# Substitutions in a minibinder against a rhodanese domain-containing protein

A phenylalanine set among glutamates is the most distinctive residue of this site on a rhodanese domain-containing protein from Chitinophagaceae. Another part of the site is a helix that mixes nonpolar side chains with arginines, preceded by a loop bearing a lysine.

Target sequence: MKSISAQELSGWNRDEMPFELLDVREAFEREAYNIGGIHIPLSELNTRRNEIPTDKPVVVYCEKGIRSMIAIQRLGSFENLINLTGGVSNLRKQSGR

Starting minibinder, 67 residues: MNKEEVEENRRRLSIIIDKSDDILTIMFNMVNSMPEGEARRNMKEAFDKAVEVQNLQLKVMRELLAL

Predicted complex (target, then binder):
């Protein structure tokens, strides 16, 4: 399973790399801390698979990294998915430092 | 339920979901480190069931938010 760190993601943003974000959290979690991207809660993932781009890297994220790992496993036919290690929790620690 | 009761239960459930994420992470890592066999299969089944429990917790949160 491919993954990137919060630091690597910051570098991709700085370098303007072509990628998409996929937030698999619930709406209430996104409202509390929103870093953007396509929003498909884990429970809706199978019925909304066609909304996920296949022509660029997609960084899948959640709060702590486990739900996004589950999402990537469920989306096993996709070859362009990358897990954000530690989720937005690690991103908040990096920016709050 | 009144507004204060909804807020209290949302707060409780938020804690439950947070701890559930930690538990799932530990279980996932444990399964991945185990050799093939009955113990690994049983731990994998336990993990899958814990994921279903979390799915229900998230469903309850959506219901509380709709009140």
């Amino acid at each position: 399973m491919k993954s990137i760190s919060a630091q690597e993601l910051s570098g991709w943003n700085r370098d303007e790399m072509p990628f998409e974000l996929l937030d698999v959290r619930e709406a209430f979690e996104r409202e509390a801390y929103n870093i953007g991207g396509i929003h498909i809660p884990l429970s809706e993932l199978n019925t909304r698979r066609n909304e996920i781009p296949t022509d660029k890297p997609v960084v899948v994220y959640c709060e702590k990294g486990i739900r996004s790992m589950i999402a990537i496993q469920r989306l096993g036919s996709f070859e362009n998915l990358i897990n954000l290690t530690g989720g937005v929790s690690n991103l908040r620690k990096q920016s709050g430092r | 339920m009144n507004k204060e009761e909804v807020e209290e239960n949302r707060r409780r459930l938020s804690i439950i979901i947070d701890k559930s994420d930690d538990i799932l992470t530990i279980m996932f890592n444990m399964v991945n480190s185990m050799p093939e066999g009955e113990a690994r299969r049983n731990m994998k089944e336990a993990f899958d069931k814990a994921v279903e429990v979390q799915n229900l917790q998230l469903k309850v949160m959506r219901e509380l938010l709709a009140l």

All structures and changes in binding described here come from computation, not experiment.

Initially, the binder's first helix pairs D18 and D22 with target K64, and D21 with target R67, while binder F28 lies against target I66, M69 and Q73. On the second helix, F47 and V51 cover target I70, R62 pairs with target E26, and M61 and L65 meet the target's own F28. Each mutant is compared with the parent sequence, the best design up to that point. Substitutions always refer to the binder.

## T25D/R62D/L65W

What follows from adding two aspartates and a tryptophan?

Result: T25D/R62D/L65W is strongly disfavored by the calculation, and no reliable pose emerges. R62D puts an acid where arginine paired with target E26, which may cause repulsion. Added charge near target I66 or bulk against target F28 could also contribute.

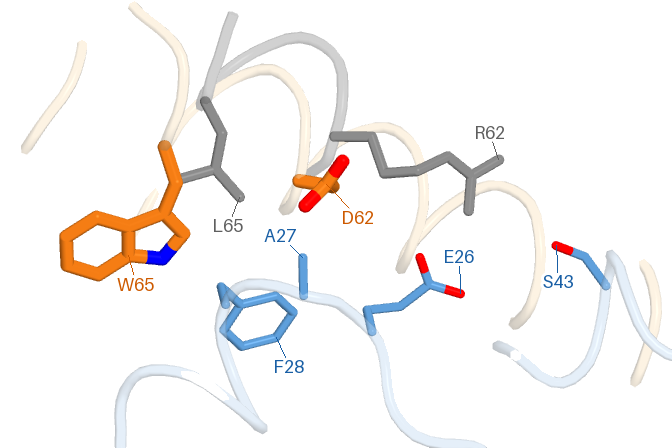
R62D and L65W near target E26, F28 and S43, with old side chains gray, new ones orange and target residues blue. Dashes in these pictures mark polar contacts in a single prediction; the text goes by what most predictions agree on, which may be fewer bonds.

## L58Q/R62V

How do glutamine and valine fare opposite target E26?

Result: The calculation strongly disfavors L58Q/R62V. In the parent sequence, L58 rests against target E26 and R62 forms a salt bridge to it. Valine cannot supply that charge, a plausible cost, although the mutant's placement is too uncertain to show new contacts.

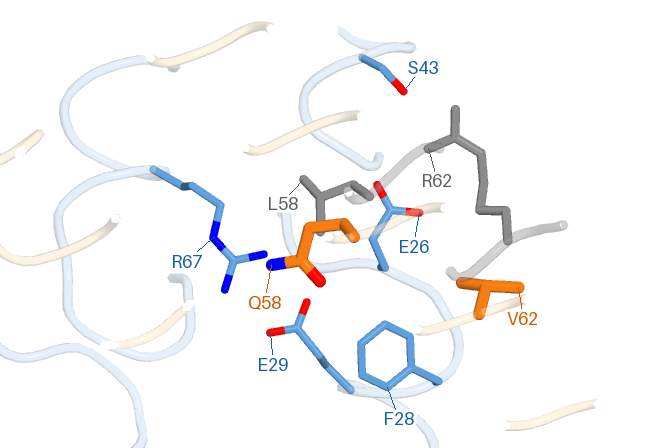
L58Q and R62V with target E26, F28, E29, S43 and R67.

## I17M/D18R/F28L

What if the first helix takes methionine, arginine and leucine?

Result: I17M/D18R/F28L is heavily disfavored, with no dependable pose. D18R turns the partner of target K64 into a like charge, and F28L removes the ring lying on target I66, M69 and Q73. Either seems a likelier cause than replacing I17, which only grazes target F28.

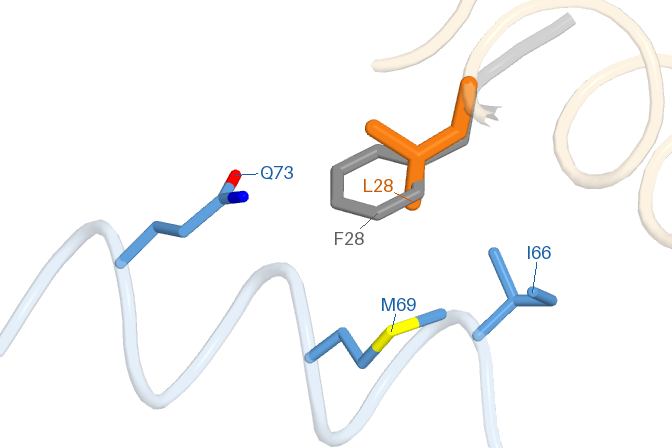
F28L beside target I66, M69 and Q73.

## D18Q/R62K

How does the interface respond to an amide for an acid and lysine for arginine?

Result: The calculation disfavors D18Q/R62K and cannot place it with confidence. Glutamine lacks the charge that pairs D18 with target K64. Lysine stays positive but may not reproduce arginine's reach toward target E26. Their effects cannot be separated here.

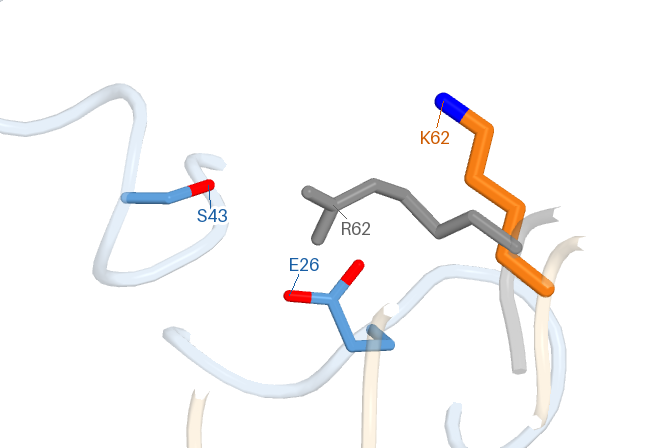
R62K with target E26 and S43.

## D21E/T25E

What do two glutamates a helical turn apart do?

Result: D21E/T25E is disfavored, and its contacts remain unresolved. Binder D21 fits against target K64 and I66 while pairing with R67, so a longer acid may fit less well. T25E could also bring a charge uncomfortably near the nonpolar target I66.

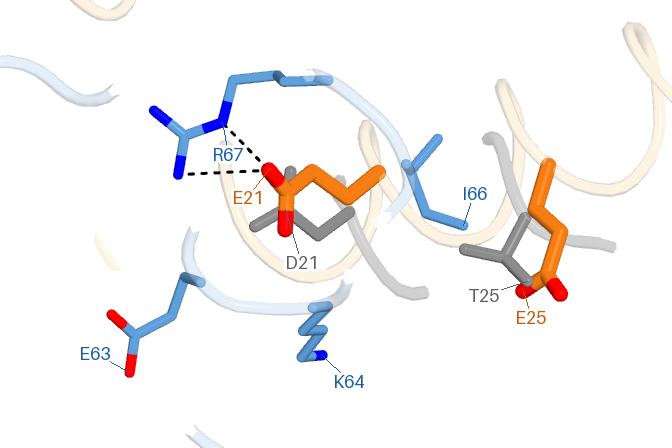
D21E and T25E near target E63, K64, I66 and R67.

## L13V/I17R

What comes of a valine and an arginine early in the first helix?

Result: L13V/I17R is favored by the calculation and becomes the parent sequence. Where I17 only brushed target F28, R17 lies along target E29, E63 and R67, forming a salt bridge with E29 despite the like charge of R67 nearby. Binder R62 also gains a bridge to target E44. The new pairings may explain the gain, since neither residue at position 13 makes a lasting contact, but neither substitution is tested alone.

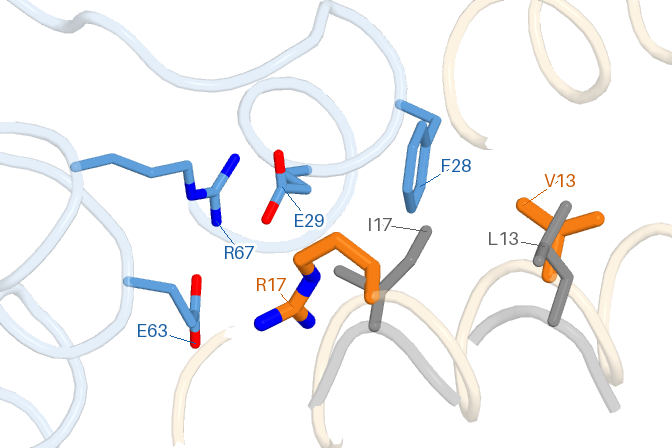
I17R and L13V with target F28, E29, E63 and R67.

## D18S/L58Y

How does a hydroxyl group on each helix fare?

Result: The calculation disfavors D18S/L58Y by a wide margin. S18 holds target K64 by a hydrogen bond in place of a salt bridge. Y58 keeps leucine's contacts with target E26 and F28 and adds a hydrogen bond to target R67, but the bridges from D21 to target R67 and from R62 to target E44 disappear. The hydrogen bonds apparently do not repay the lost charge pairs.

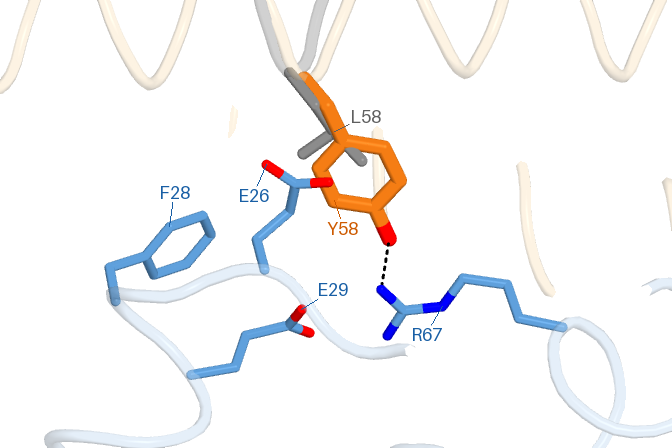
L58Y among target E26, F28, E29 and R67.

## R17I/D18S

What happens when two neighbors give up their charges?

Result: R17I/D18S is disfavored. I17 settles on target F28 and lacks arginine's bridge to target E29, while S18 hydrogen-bonds to target K64 without a charge pair. The bridge from R62 to target E44 also goes, so reduced electrostatic attraction is a reasonable reading.

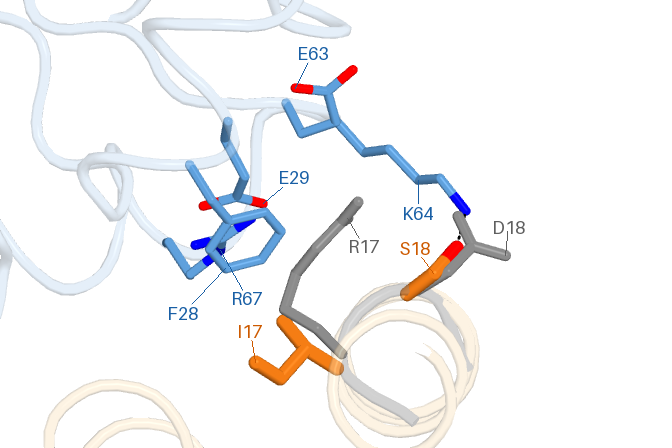
R17I and D18S with target F28, E29, K64 and R67.

## D21Q/D22Q

What is the effect of exchanging adjacent aspartates for glutamines?

Result: D21Q/D22Q is sharply disfavored by the calculation, which finds no convincing pose. D21 and D22 pair with target R67 and K64, respectively. Glutamine can hydrogen-bond but is neutral and longer, suggesting that charge, short reach or both matter here.

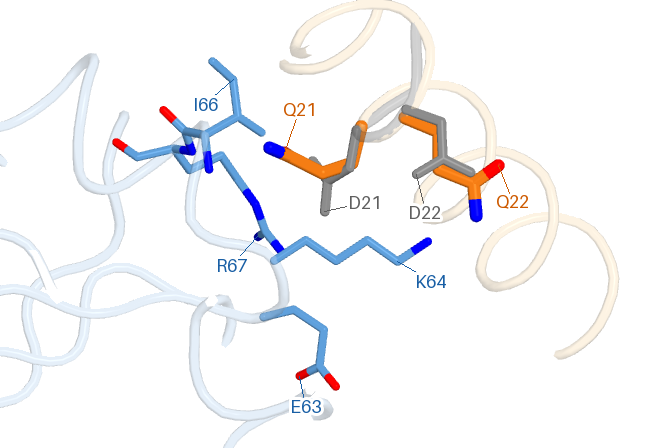
D21Q and D22Q, laid onto the parent sequence's pose, near target K64, I66 and R67.

## D21E/F28D/N55D

How does a more acidic binding face perform?

Result: The calculation strongly disfavors D21E/F28D/N55D. E21 keeps the bridge to target R67 and D55 adds one to target R74, but D28 retains only target M69 from the ring's contacts. Binder F47 leaves target I70. On target F28, binder R10 and V13 replace M61 and L65, with R10 also pairing with target E31. Lost nonpolar contact along the target helix may outweigh the new salt bridges.

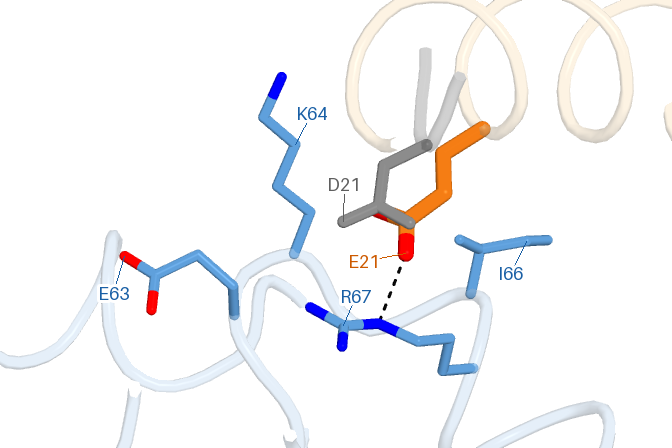
D21E beside target E63, K64, I66 and R67.

## D18H/D22Y/T25M

What do larger side chains do around target K64 and I66?

Result: D18H/D22Y/T25M is heavily disfavored and yields no trustworthy pose. Histidine and tyrosine remove the acidic partners of target K64, a likely cost. Methionine adds bulk where T25 only skimmed target I66, with unknown effect.

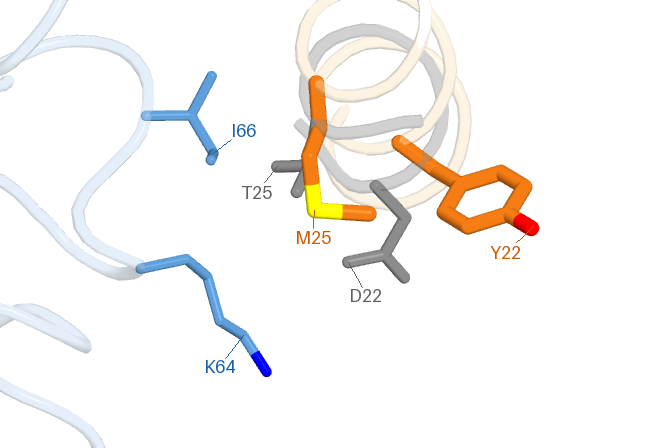
T25M and D22Y with target K64 and I66.

## E52D/L56E/L58F

What if the second helix takes a shorter acid, a new acid and an aromatic ring?

Result: E52D/L56E/L58F is strongly favored by the calculation and is carried forward as the parent sequence. D52 forms a salt bridge with target R74, whereas the longer E52 had no lasting partner. Position 56 stays out of steady contact, and F58 only grazes target E26, where leucine met both E26 and F28.

Contacts also shift elsewhere. Binder R10 and V13 take over from M61 and L65 on target F28, R10 pairs with target E31, and R17 loses its bridge to target E29. The D52 bridge may help, with the contacts on target I66 and I70 preserved, but no single substitution can be credited.

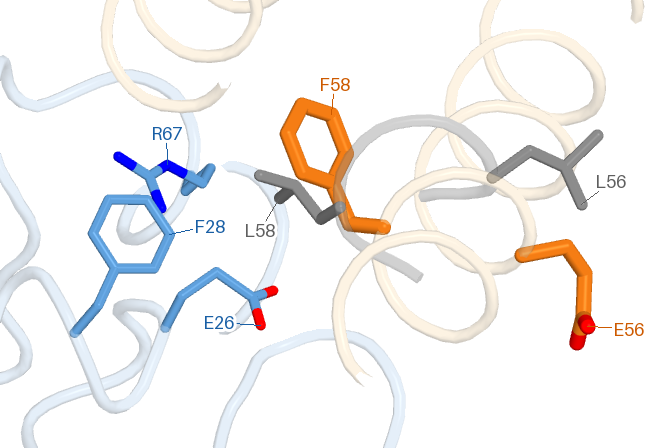
L58F and L56E with target E26, F28 and R67.

## R17I/N55L

How do two nonpolar replacements compare with the polar originals?

Result: The calculation is essentially indifferent to R17I/N55L, so the parent sequence stays. I17 trades target E29 and R67 for F28, and L55 touches target L42 and S43 as asparagine did. Binder Q54 and F58 gain contact with target R67, while D48 loses a backbone hydrogen bond to target R74. With its salt bridge already gone, R17 may have little to lose.

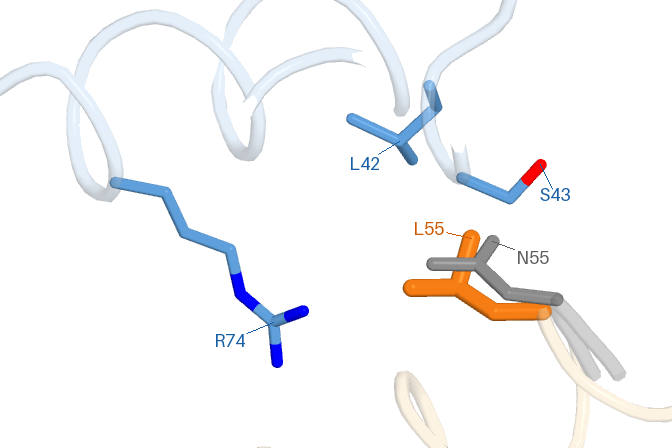
N55L beside target L42, S43 and R74.

## R17E/F28S/R62A

What follows from one charge reversal and two smaller side chains?

Result: R17E/F28S/R62A is strongly disfavored, and the binder adopts a different pose. S28 sits by target E26 and F28, hydrogen-bonding to E26, whereas the ring covered target I66 and M69. A62 loses the bridges to target E26 and E44, and E17 merely brushes target R74. Removing anchors from both helices probably permits the shift.

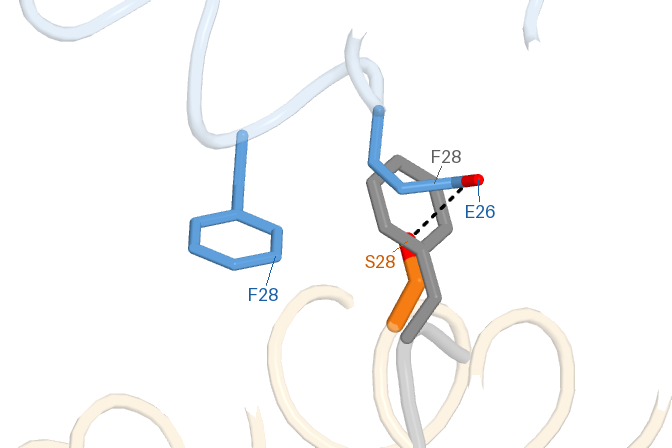
F28S near target E26 and F28, with the old binder laid onto the new pose.

## D21W/F28L

What if the first helix gains an aromatic side chain at one position and loses one at another?

Result: The calculation heavily disfavors D21W/F28L and leaves its placement uncertain. Tryptophan cannot replace the bridge from D21 to target R67 and may crowd target I66. Leucine offers target I66 and M69 less surface than phenylalanine does.

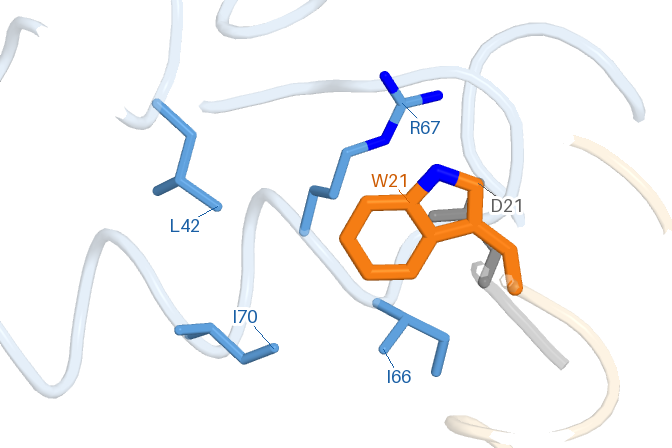
D21W among target L42, I66, R67 and I70.

## K44R/L67I

What difference do two conservative substitutions make?

Result: K44R/L67I is neither favored nor disfavored to any clear degree and is not kept. R44 hydrogen-bonds to target Q73, which lysine hardly reached, and I67 rests on target F28 as leucine did. The added bond brings no evident gain in predicted binding.

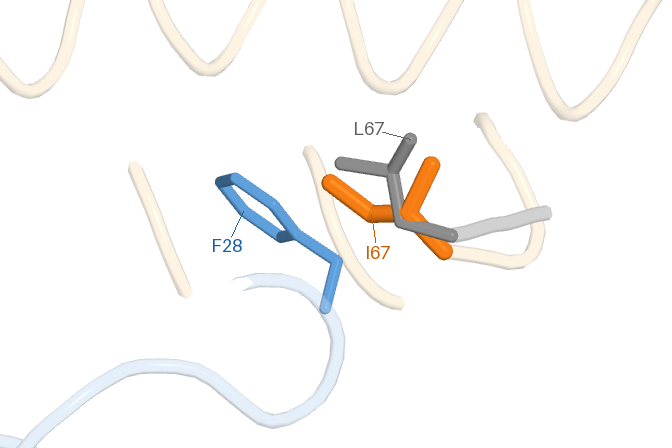
L67I against target F28.

## R17Y/F28T/D52Y

How do two tyrosines and a threonine fare?

Result: R17Y/F28T/D52Y is strongly disfavored by the calculation, with no reliable pose. D52Y removes the acid paired with target R74, and F28T shrinks the cover over target I66 and M69. Both are plausible costs, while the effect of tyrosine near target E29 and R67 is unresolved.

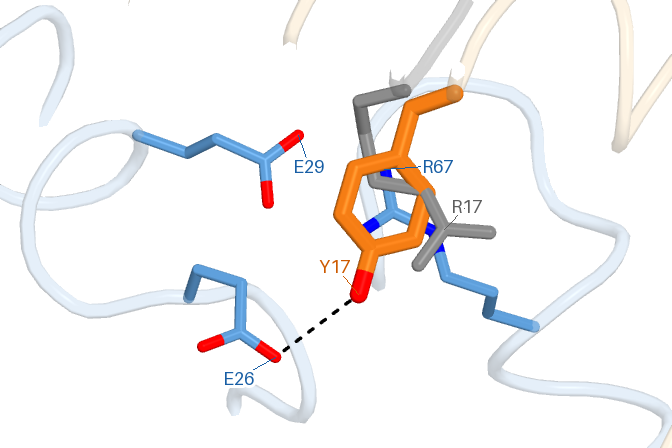
R17Y with target E26, E29 and R67.

## The final design

The best design overall carries L13V/I17R/E52D/L56E/L58F. The calculation strongly favors it over the start and models its interface with confidence.

Final sequence: MNKEEVEENRRRVSIIRDKSDDILTIMFNMVNSMPEGEARRNMKEAFDKAVDVQNEQFKVMRELLAL

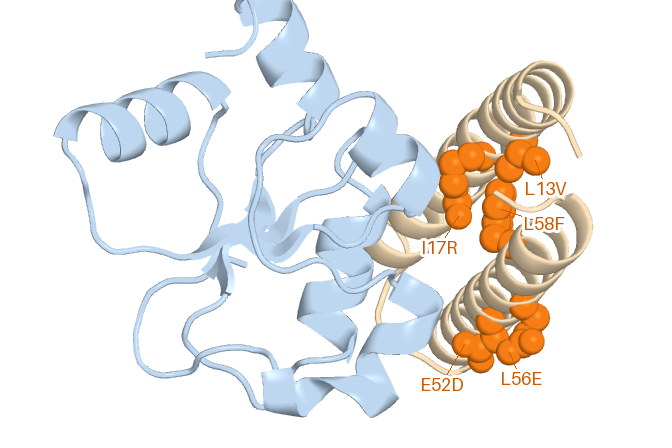
The final complex, with the target pale blue, the binder pale orange and side chains that differ from the start as orange spheres.

## What does this target want from a binder?

The predictions favor short acids facing the target's basic residues: D18 and D22 for target K64, D21 for target R67, and D52 for target R74. They also favor arginine at binder position 62, reaching target E26 and E44.

Nonpolar contact comes from binder F28 on target I66 and M69, and from F47 and V51 on target I70. Binder R10, V13 and L67 meet target F28, with R10 also pairing with target E31. In the final design, the predictions tolerate R17I/N55L and K44R/L67I, suggesting some freedom at those positions.

They argue against neutralizing or reversing the first helix's interface aspartates, replacing R62, or exchanging binder F28 for a smaller or polar side chain. Every mutant that does so is disfavored, though always with other substitutions present. An added hydrogen bond or salt bridge appears most useful when these anchors stay in place.